# Side-chain substitutions in a minibinder to a cysteine ABC transporter ATP-binding protein

Target, a cysteine ABC transporter ATP-binding protein (possibly one domain of it): MKFLKFLSLSLFLFLAACGGYPIETNMSQEVANFNFTTQDNESLSLKDLEGEWWIADFIFTNCTTVCLPMTHNMSQLQSKLKEENLDVKLVSFSVDPEFDSPEVLKQYGESYEADFTNWSFLTGYDFDTIKELSIKSFKNLVVEPKEDDQVMHGTSFFLVSPEGEVIKNYSGVDATEIDSIVADLKELN

Starting binder, 86 residues: GRRERRRRRRRARRMLRMLAKHKPKFERQMAKQEEYLEEALEEAKERGASEEEIAQIEKAQREVEKIKLAHEKVAPELAAKAKAQL

Modelled complex:
């Protein structure tokens, strides 16, 4: 009786002390509130994503270097999530919102065969807004180049929890990381 | 049907235009970054920079190579897929 009660109390204390995720994580950042515009001219806010697992990246449609492999890899990830019946949202933030209108983003996503039912491309803000969100919430570099017309940005995919916490990043240009993302998401469902 | 085929062809043509538009810019930007990093590495070695600074430059060179390889693999695959949908 006392040993079983002591074991039960130890189990509760052990569970309380073990407040992590069942996967390896390398980030712990809270996503700041936002309310932005999708490729379909609809609003999407952090509150709309509450209760959902989601993957974020940062792109722009005139990006000539990293965005081709990044957006292709996100498209491949979307396909694998469908195959595995995983209910996960994908969110691509434009870092060039002045050029990337909703229609431009819609045509961009269509070119990669994006399914907009669970993949949103966001605009409807200014550069300073997305720079601040990227750096403070995702620890992701966004720098305006002065002479070559290219916005500098990081190439990671970011896993965000239902509570709005960024918990892990992955290489967005390394297609082998797609399987790691899917494996992690299976552990979290 | 006919509507779905028109949509597929529109998407395919858009992808091919994007690939053609971006290819020369990609090649120029990668060459510029490679040259910049090679010059930065040589300058750092001549200056007697720390092992940490040299390693950071070499890491950046590996990242540029990863980006090049990823783009060079993905672009032809997307082009071939798009051409098959026309």
């Amino acid at each position: 009786m006392k040993f079983l009660k002591f074991l039960s109390l130890s189990l509760f204390l052990f569970l309380a002390a073990c407040g992590g995720y069942p996967i390896e994580t390398n980030m712990s950042q809270e996503v700041a509130n936002f309310n932005f515009t999708t490729q379909d001219n609809e609003s999407l806010s952090l509150k709309d994503l509450e209760g959902e697992w989601w993957i974020a990246d940062f792109i722009f449609t005139n990006c000539t270097t990293v965005c081709l492999p990044m957006t292709h890899n996100m498209s491949q990830l979307q396909s694998k999530l469908k195959e595995e019946n995983l209910d996960v949202k994908l969110v691509s933030f434009s870092v060039d919102p002045e050029f990337d209108s909703p229609e431009v983003l819609k045509q961009y996503g269509e070119s990669y065969e994006a399914d907009f039912t669970n993949w949103s491309f966001l605009t409807g803000y200014d550069f300073d807004t997305i720079k601040e969100l990227s750096i403070k919430s995702f620890k992701n570099l966004v720098v305006e180049p002065k002479e070559d017309d290219q916005v500098m940005h990081g190439t990671s995919f970011f896993l965000v929890s239902p509570e709005g916490e960024v918990i892990k990043n992955y290489s967005g240009v390394d297609a082998t990381e797609i399987d790691s993302i899917v494996a992690d998401l299976k552990e979290l469902n | 049907g006919r509507r779905e085929r028109r949509r597929r062809r529109r998407r395919a043509r858009r992808m091919l235009r994007m690939l053609a538009k971006h290819k020369p810019k990609f090649e120029r930007q990668m060459a510029k970054q490679e040259e910049y990093l090679e010059e930065a590495l040589e300058e750092a070695k001549e200056r007697g920079a720390s092992e940490e600074e040299i390693a950071q430059i070499e890491k950046a060179q590996r990242e540029v190579e990863k980006i090049k390889l990823a783009h060079e693999k993905v672009a032809p695959e997307l082009a071939a897929k798009a051409k098959a949908q026309l």

The site on the target comprised a loop from Thr61 to Val66, the adjoining helical residues Leu68, Pro69 and His72, a largely helical stretch from Gln107 to Glu113, and loop residues Asp148 to Met152, Thr155 and Val173. The binder faced it with two helices.

All structures and effects reported here came from computational prediction of the interface, not from measurement. Each trial was built on, and compared with, the best design so far, termed the incumbent. Substitutions always refer to the binder.

## 1. F26H

F26H was predicted to improve binding. Phe26, in the first helix, had rested against target Thr64 and Thr65. Histidine stayed against Thr64 and hydrogen-bonded to its backbone, while binder Gln29 gained a hydrogen bond to target Asp148. A ring with polar nitrogens probably suited the loop's accessible backbone better than a hydrocarbon ring. This variant became the incumbent.

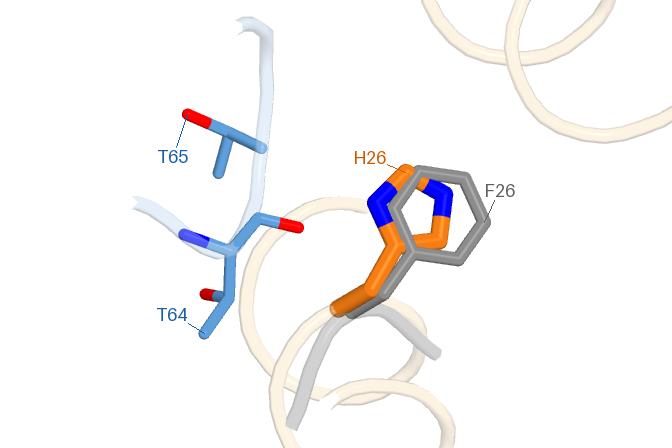
F26H beside target Thr64 and Thr65, with the old side chain in gray, the new one in orange and target residues in blue. Only one of the repeated predictions is pictured each time, with dashes for its possible hydrogen bonds; some don't hold up in repeat predictions, and the text doesn't count them.

## 2. R14K

In the R14K variant, predicted recognition of the target was poorer. Arg14, in the first helix, had lain against target Gln107 and formed a salt bridge with Glu110. Lysine only grazed Gln107 and made no bridge, and binder Gln85 lost its hydrogen bond to target Glu113. Positive charge alone seemed insufficient without arginine's reach and broad guanidinium group. Arg14 was retained.

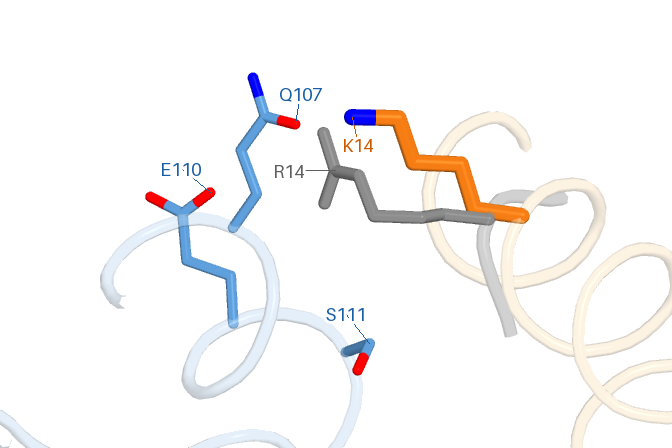
R14K with target Gln107, Glu110 and Ser111.

## 3. L78N

With L78N, affinity was expected to fall sharply. Leu78, in the second helix, had packed against target Leu68 and His72. The variant could not be placed on the target with confidence, so its contacts were unknown. A short, polar amide was plausibly a poor replacement for leucine on this nonpolar patch. The incumbent stood.

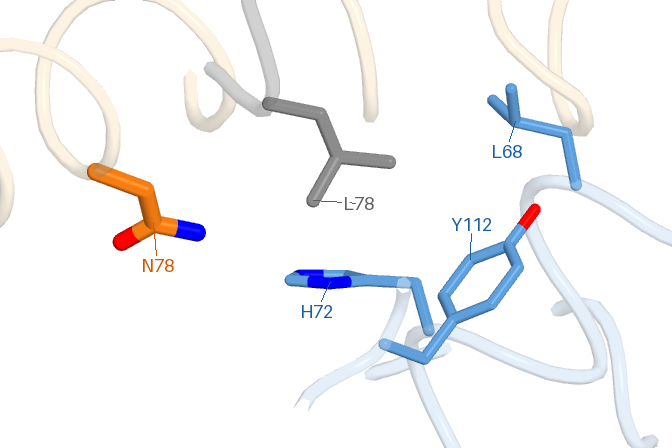
L78N, overlaid on the earlier design's pose, with target Leu68, His72 and Tyr112.

## 4. H71Y

H71Y made no appreciable difference to predicted binding. Tyrosine lay against target Leu68, as the second-helix histidine had. Binder Ala75 gained contact with the same leucine while binder Leu19 lost it, so packing appeared to be redistributed rather than extended. The substitution was not carried forward.

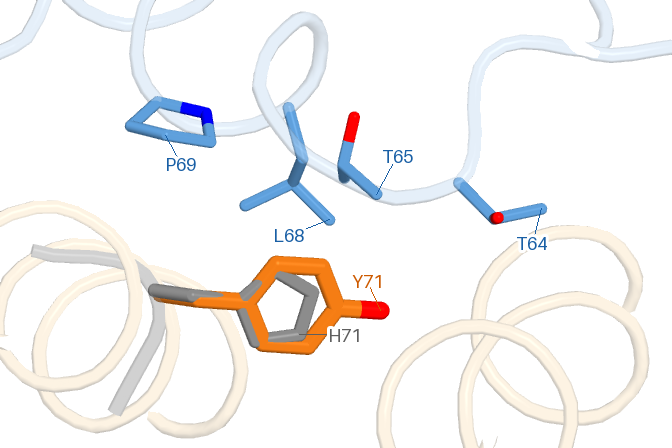
H71Y with target Thr64, Thr65, Leu68 and Pro69.

## 5. A70M

The A70M variant was predicted to recognize the target less well. Ala70, in the second helix, had sat against target Pro69. Methionine kept that contact and reached target Ala175, and binder Ile67 met target Val173. However, binder Leu19 left target Leu68 and binder Gln29 lost its bond to target Asp148. The longer side chain may have shifted the binder's seating. Alanine was kept.

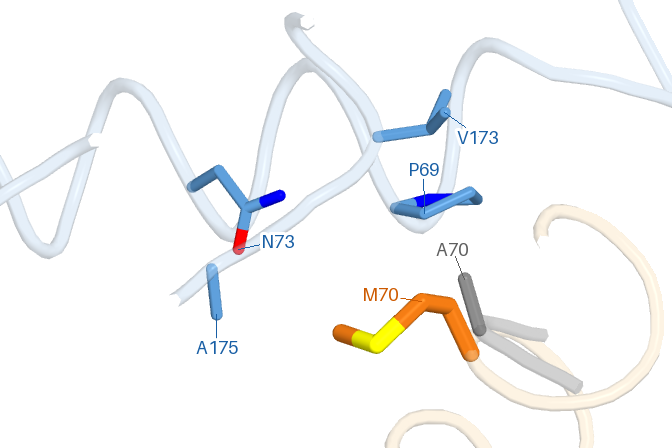
A70M with target Pro69, Asn73, Val173 and Ala175.

## 6. Q29K+A75L

With Q29K+A75L, modelled affinity fell steeply. Gln29, in the first helix, had contacted target Thr65 and Gln150 and hydrogen-bonded to Asp148. Lysine stayed on Thr65 but bonded instead to Thr64 and the Glu147 backbone. In the second helix, Leu75 merely brushed target Leu68, as alanine had. Binder His22 exchanged target Asn62 for Leu68, from which binder Leu19 withdrew. Either the redirected bonding or the added bulk could have been responsible, and both substitutions were dropped.

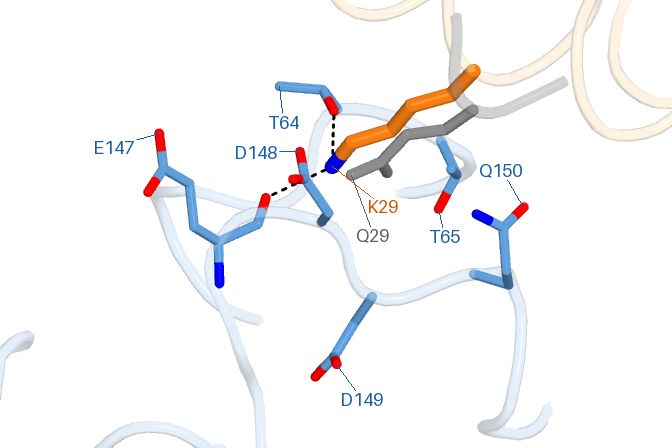
Q29K with target Thr64, Thr65 and Glu147 to Gln150.

## 7. K25L+Q33K

K25L+Q33K gave better predicted binding. Both positions lay in the first helix. Leu25 packed against target Thr64 as lysine had, perhaps matching the threonine methyl group better, while residue 33 moved from a marginal contact with target Met152 to one with Thr65. Binder Lys32 gained a salt bridge to target Asp149 and binder Ile67 reached target Val173, although binder Gln29 lost its bond to target Asp148. Neither substitution could be credited alone, and both entered the incumbent.

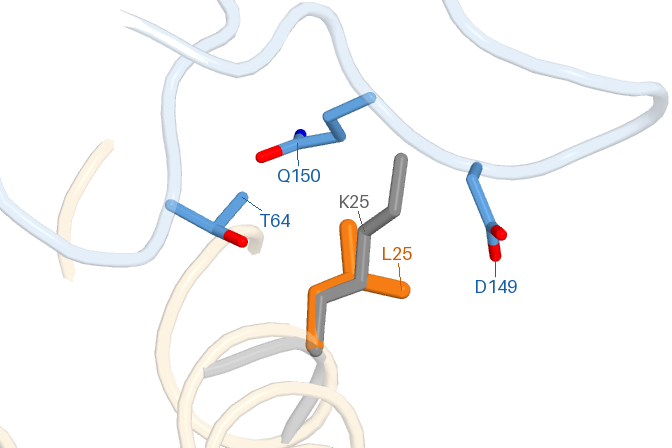
K25L with target Thr64, Asp149 and Gln150.

## 8. R14T+V74S

In the R14T+V74S variant, computed recognition was poorer. Thr14 touched target Ser111 but abandoned Gln107 and the Glu110 salt bridge. In the second helix, Val74 had covered target Leu68 and His72, whereas serine met Pro69 and His72. Other contacts shifted, including a new hydrogen bond from binder Glu77 to target His72 and loss of the binder Lys32 salt bridge. Losing arginine fitted trial 2, though reduced nonpolar cover of Leu68 may also have mattered. Neither substitution was kept.

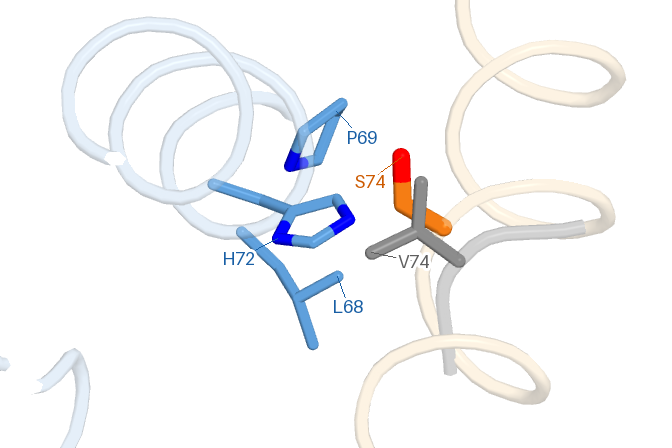
V74S with target Leu68, Pro69 and His72.

## 9. M18F+H26W

A binder carrying M18F+H26W was expected to lose much of its affinity. In the first helix, Met18 had contacted target Tyr112, whereas phenylalanine met Tyr108. Trp26 still lay against target Thr64 and Thr65 but lacked histidine's backbone hydrogen bond. Binder His22 and Ile67 also lost target Asn62 and Val173, respectively. The missing bond was a plausible cause, although either bulky ring might have disturbed the fit. The incumbent was unchanged.

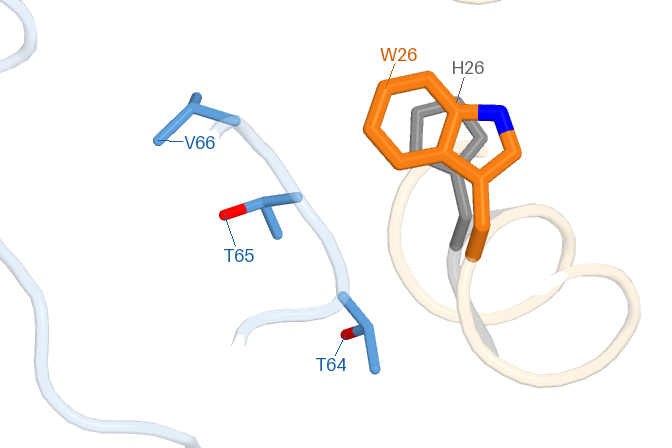
H26W with target Thr64, Thr65 and Val66.

## 10. K21S+E63I

K21S+E63I was predicted to worsen binding. Lys21, in the first helix, had only skimmed target Asn62, and Glu63, in the second, target Thr155 and Val173. Neither replacement made a consistent contact, while binder Lys66 gained a salt bridge to target Asp174. These peripheral changes did not explain the decline. The pair was discarded.

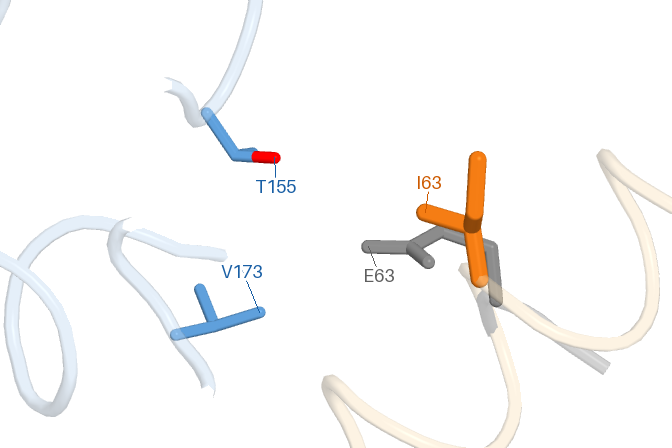
E63I with target Thr155 and Val173.

## 11. H26F+K66I

In the H26F+K66I variant, predicted recognition was far poorer. Restoring phenylalanine preserved packing on target Thr64 and Thr65 but removed the hydrogen bond to the Thr64 backbone. Lys66, in the second helix, had no stable partner, and isoleucine scarcely reached target Val173. The result agreed with the preference for histidine isolated in trial 1, although K66I may have added to the loss. Both were rejected.

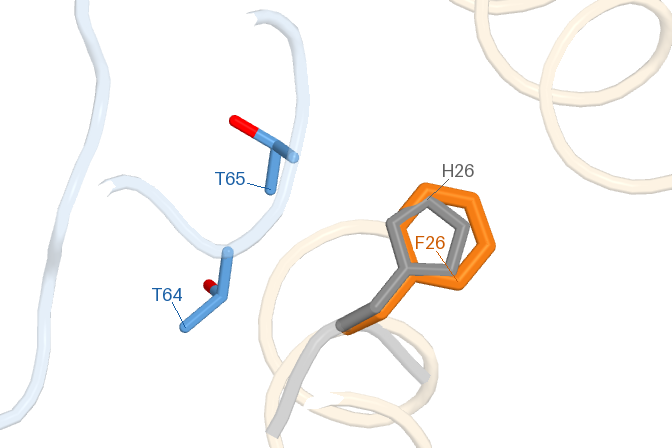
H26F with target Thr64 and Thr65.

## 12. K21T+V74I

With K21T+V74I, affinity was expected to hold roughly steady. Thr21 gave up lysine's faint contact with target Asn62. Ile74 kept valine's contacts with target Leu68 and His72 and added Pro69, while binder Lys66 met target Val173. The patch apparently accepted a slightly larger branched, nonpolar residue, but the pair offered no clear gain and was not adopted.

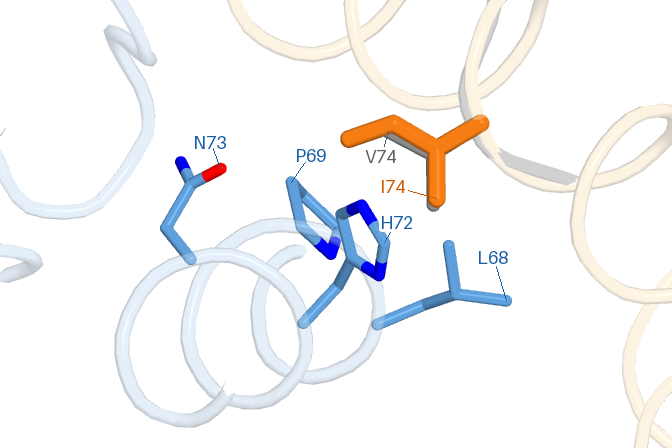
V74I with target Leu68, Pro69, His72 and Asn73.

## 13. K21L+I67K

K21L+I67K made predicted binding much worse, and no reliable bound arrangement emerged. Lys21 had been marginal, whereas Ile67, in the second helix, had packed against target Val66 and Val173. Placing a charge against two valines was the likelier cause, particularly as Lys21 had been replaceable in trial 12, but neither substitution was tested alone. The incumbent remained.

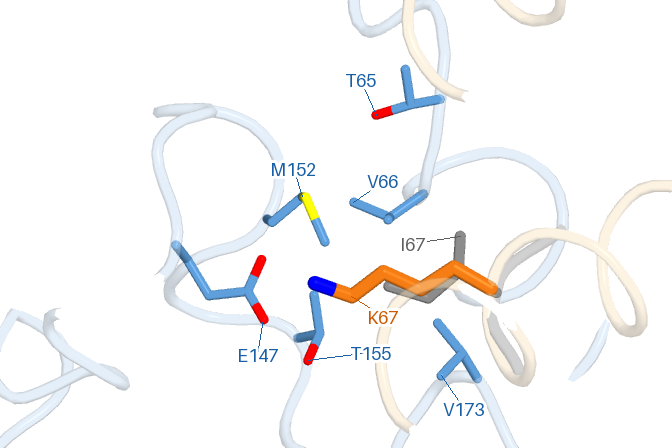
I67K with target Thr65, Val66, Glu147, Met152, Thr155 and Val173.

## 14. E63Q+H71W

In the E63Q+H71W variant, modelled recognition was better. Gln63 turned glutamate's glancing contact with target Thr155 into a hydrogen bond, possibly because an amide can donate as well as accept. Trp71 kept histidine's contact with target Leu68, added Pro69 and hydrogen-bonded to the Thr64 backbone. Its indole offered a broad face and an NH donor, giving contacts that tyrosine had not made.

Binder Arg28 also gained a salt bridge to target Asp148 and binder Val74 met target Pro69, while binder Met18 left target Tyr112. The two contributions could not be separated, and the pair joined the incumbent.

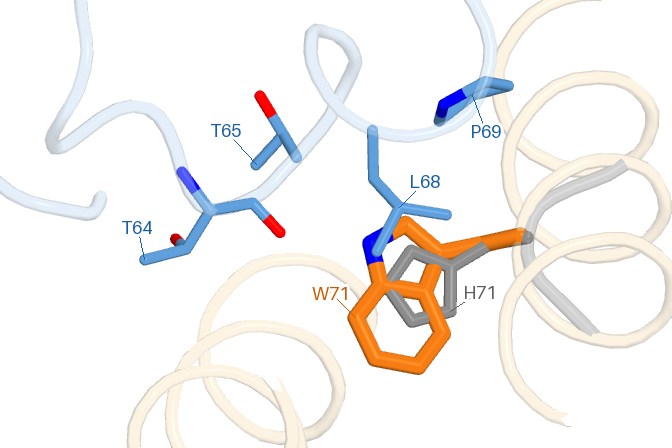
H71W with target Thr64, Thr65, Leu68 and Pro69.

## 15. K21A+M30F

With K21A+M30F, predicted affinity fell. Ala21 made no lasting contact. In the first helix, Phe30 kept methionine's contact with target Thr65 and added Val151, and binder Lys32 and Lys33 formed salt bridges with target Asp148 and Asp149, respectively. Binder His26, however, lost target Thr65. The rigid ring may have crowded this loop, but the contacts alone did not account for the result. Neither substitution was retained.

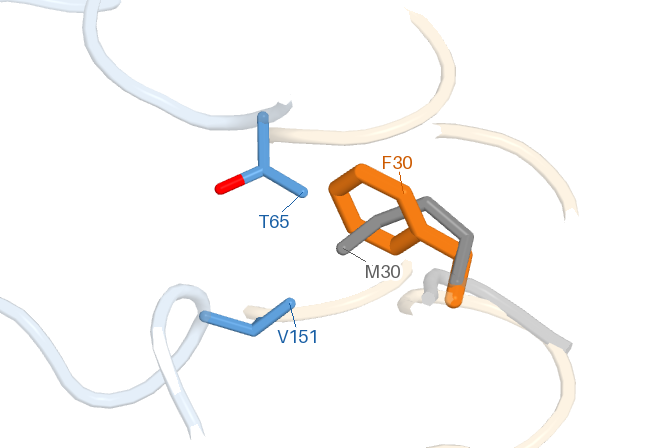
M30F with target Thr65 and Val151.

## 16. A70I

A70I was predicted to weaken binding. Isoleucine added target Val173 to alanine's Pro69 contact, and binder Met18 regained target Tyr112. Yet binder His26 and Gln29 both left target Thr65, and binder Gln63 lost its bond to target Thr155. As with methionine, extra bulk here seemed to cost contacts elsewhere. Ala70 stayed.

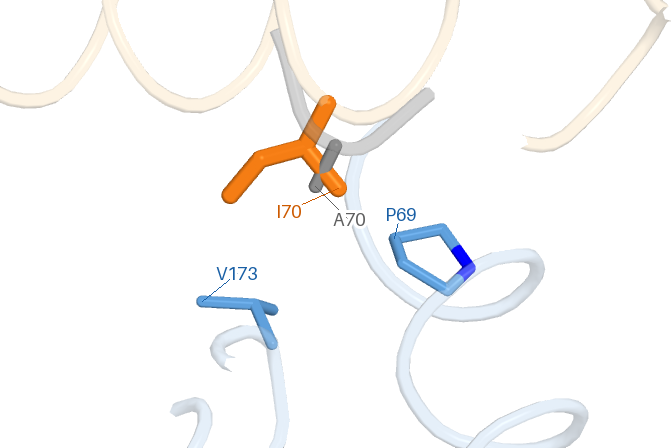
A70I with target Pro69 and Val173.

## 17. M15T+L78Y

In the M15T+L78Y variant, computed recognition was poorer. Met15, in the first helix, had packed against target Ser111 and Tyr112, whereas the shorter threonine only grazed Ser111. Tyr78 hydrogen-bonded to target His72 and lay against it and Tyr112, but relinquished leucine's contact with Leu68. Either loss of nonpolar packing could have outweighed the new bond. The incumbent was kept.

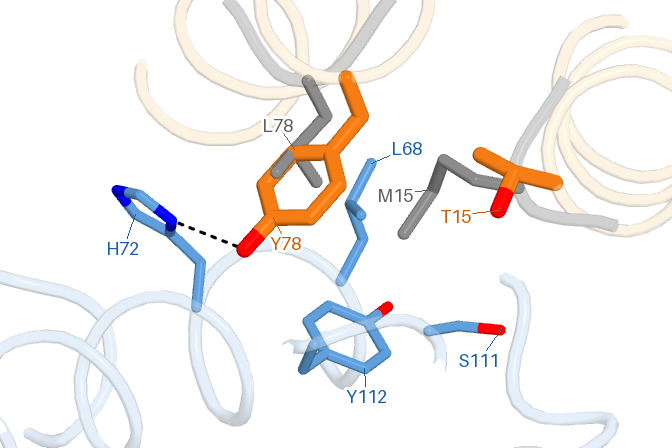
M15T+L78Y with target Leu68, His72, Ser111 and Tyr112.

## The resulting design

The best design was that of trial 14, carrying K25L+F26H+Q33K+E63Q+H71W. It was predicted to bind far better than the starting design, with a confidently modelled interface.

Final sequence: GRRERRRRRRRARRMLRMLAKHKPLHERQMAKKEEYLEEALEEAKERGASEEEIAQIEKAQRQVEKIKLAWEKVAPELAAKAKAQL

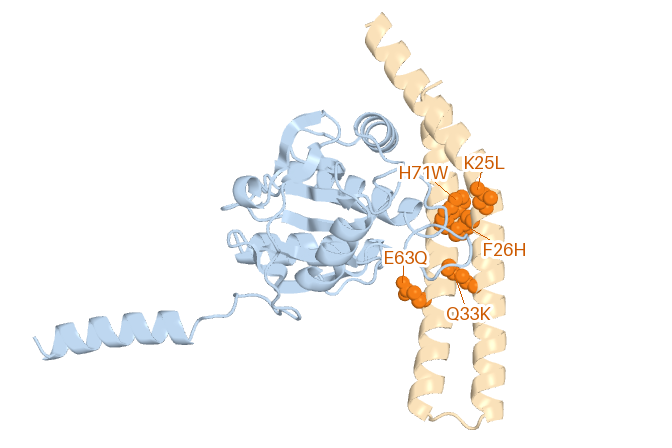
The final complex, with the target in pale blue, the binder in pale orange and side chains that differ from the start as orange spheres.

## What the predictions favored at this site

At the target's Thr64 loop, the predictions favored rings that also hydrogen-bonded to the backbone: binder His26 and Trp71, supported by packing from binder His22, Leu25, Gln29 and Met30. Against target Val66, Leu68, Pro69 and His72, they favored aliphatic side chains on the binder: Ile67, a small Ala70, valine or isoleucine at 74, and Leu78. Toward the edges, binder Met15 covered target Ser111 and Tyr112, and binder Arg14, Arg28, Gln63 and Lys81 paired with target Glu110, Asp148, Thr155 and Glu113, respectively.

Single substitutions argued against lysine at binder position 14, phenylalanine at 26, bulk at 70 and asparagine at 78. Paired substitutions cautioned, less directly, against charge at 29 or 67, a short residue at 15, serine at 74 and large rings at 18, 26, 30 or 78, apart from histidine at 26. Added contacts often failed to improve predicted binding when existing ones were displaced.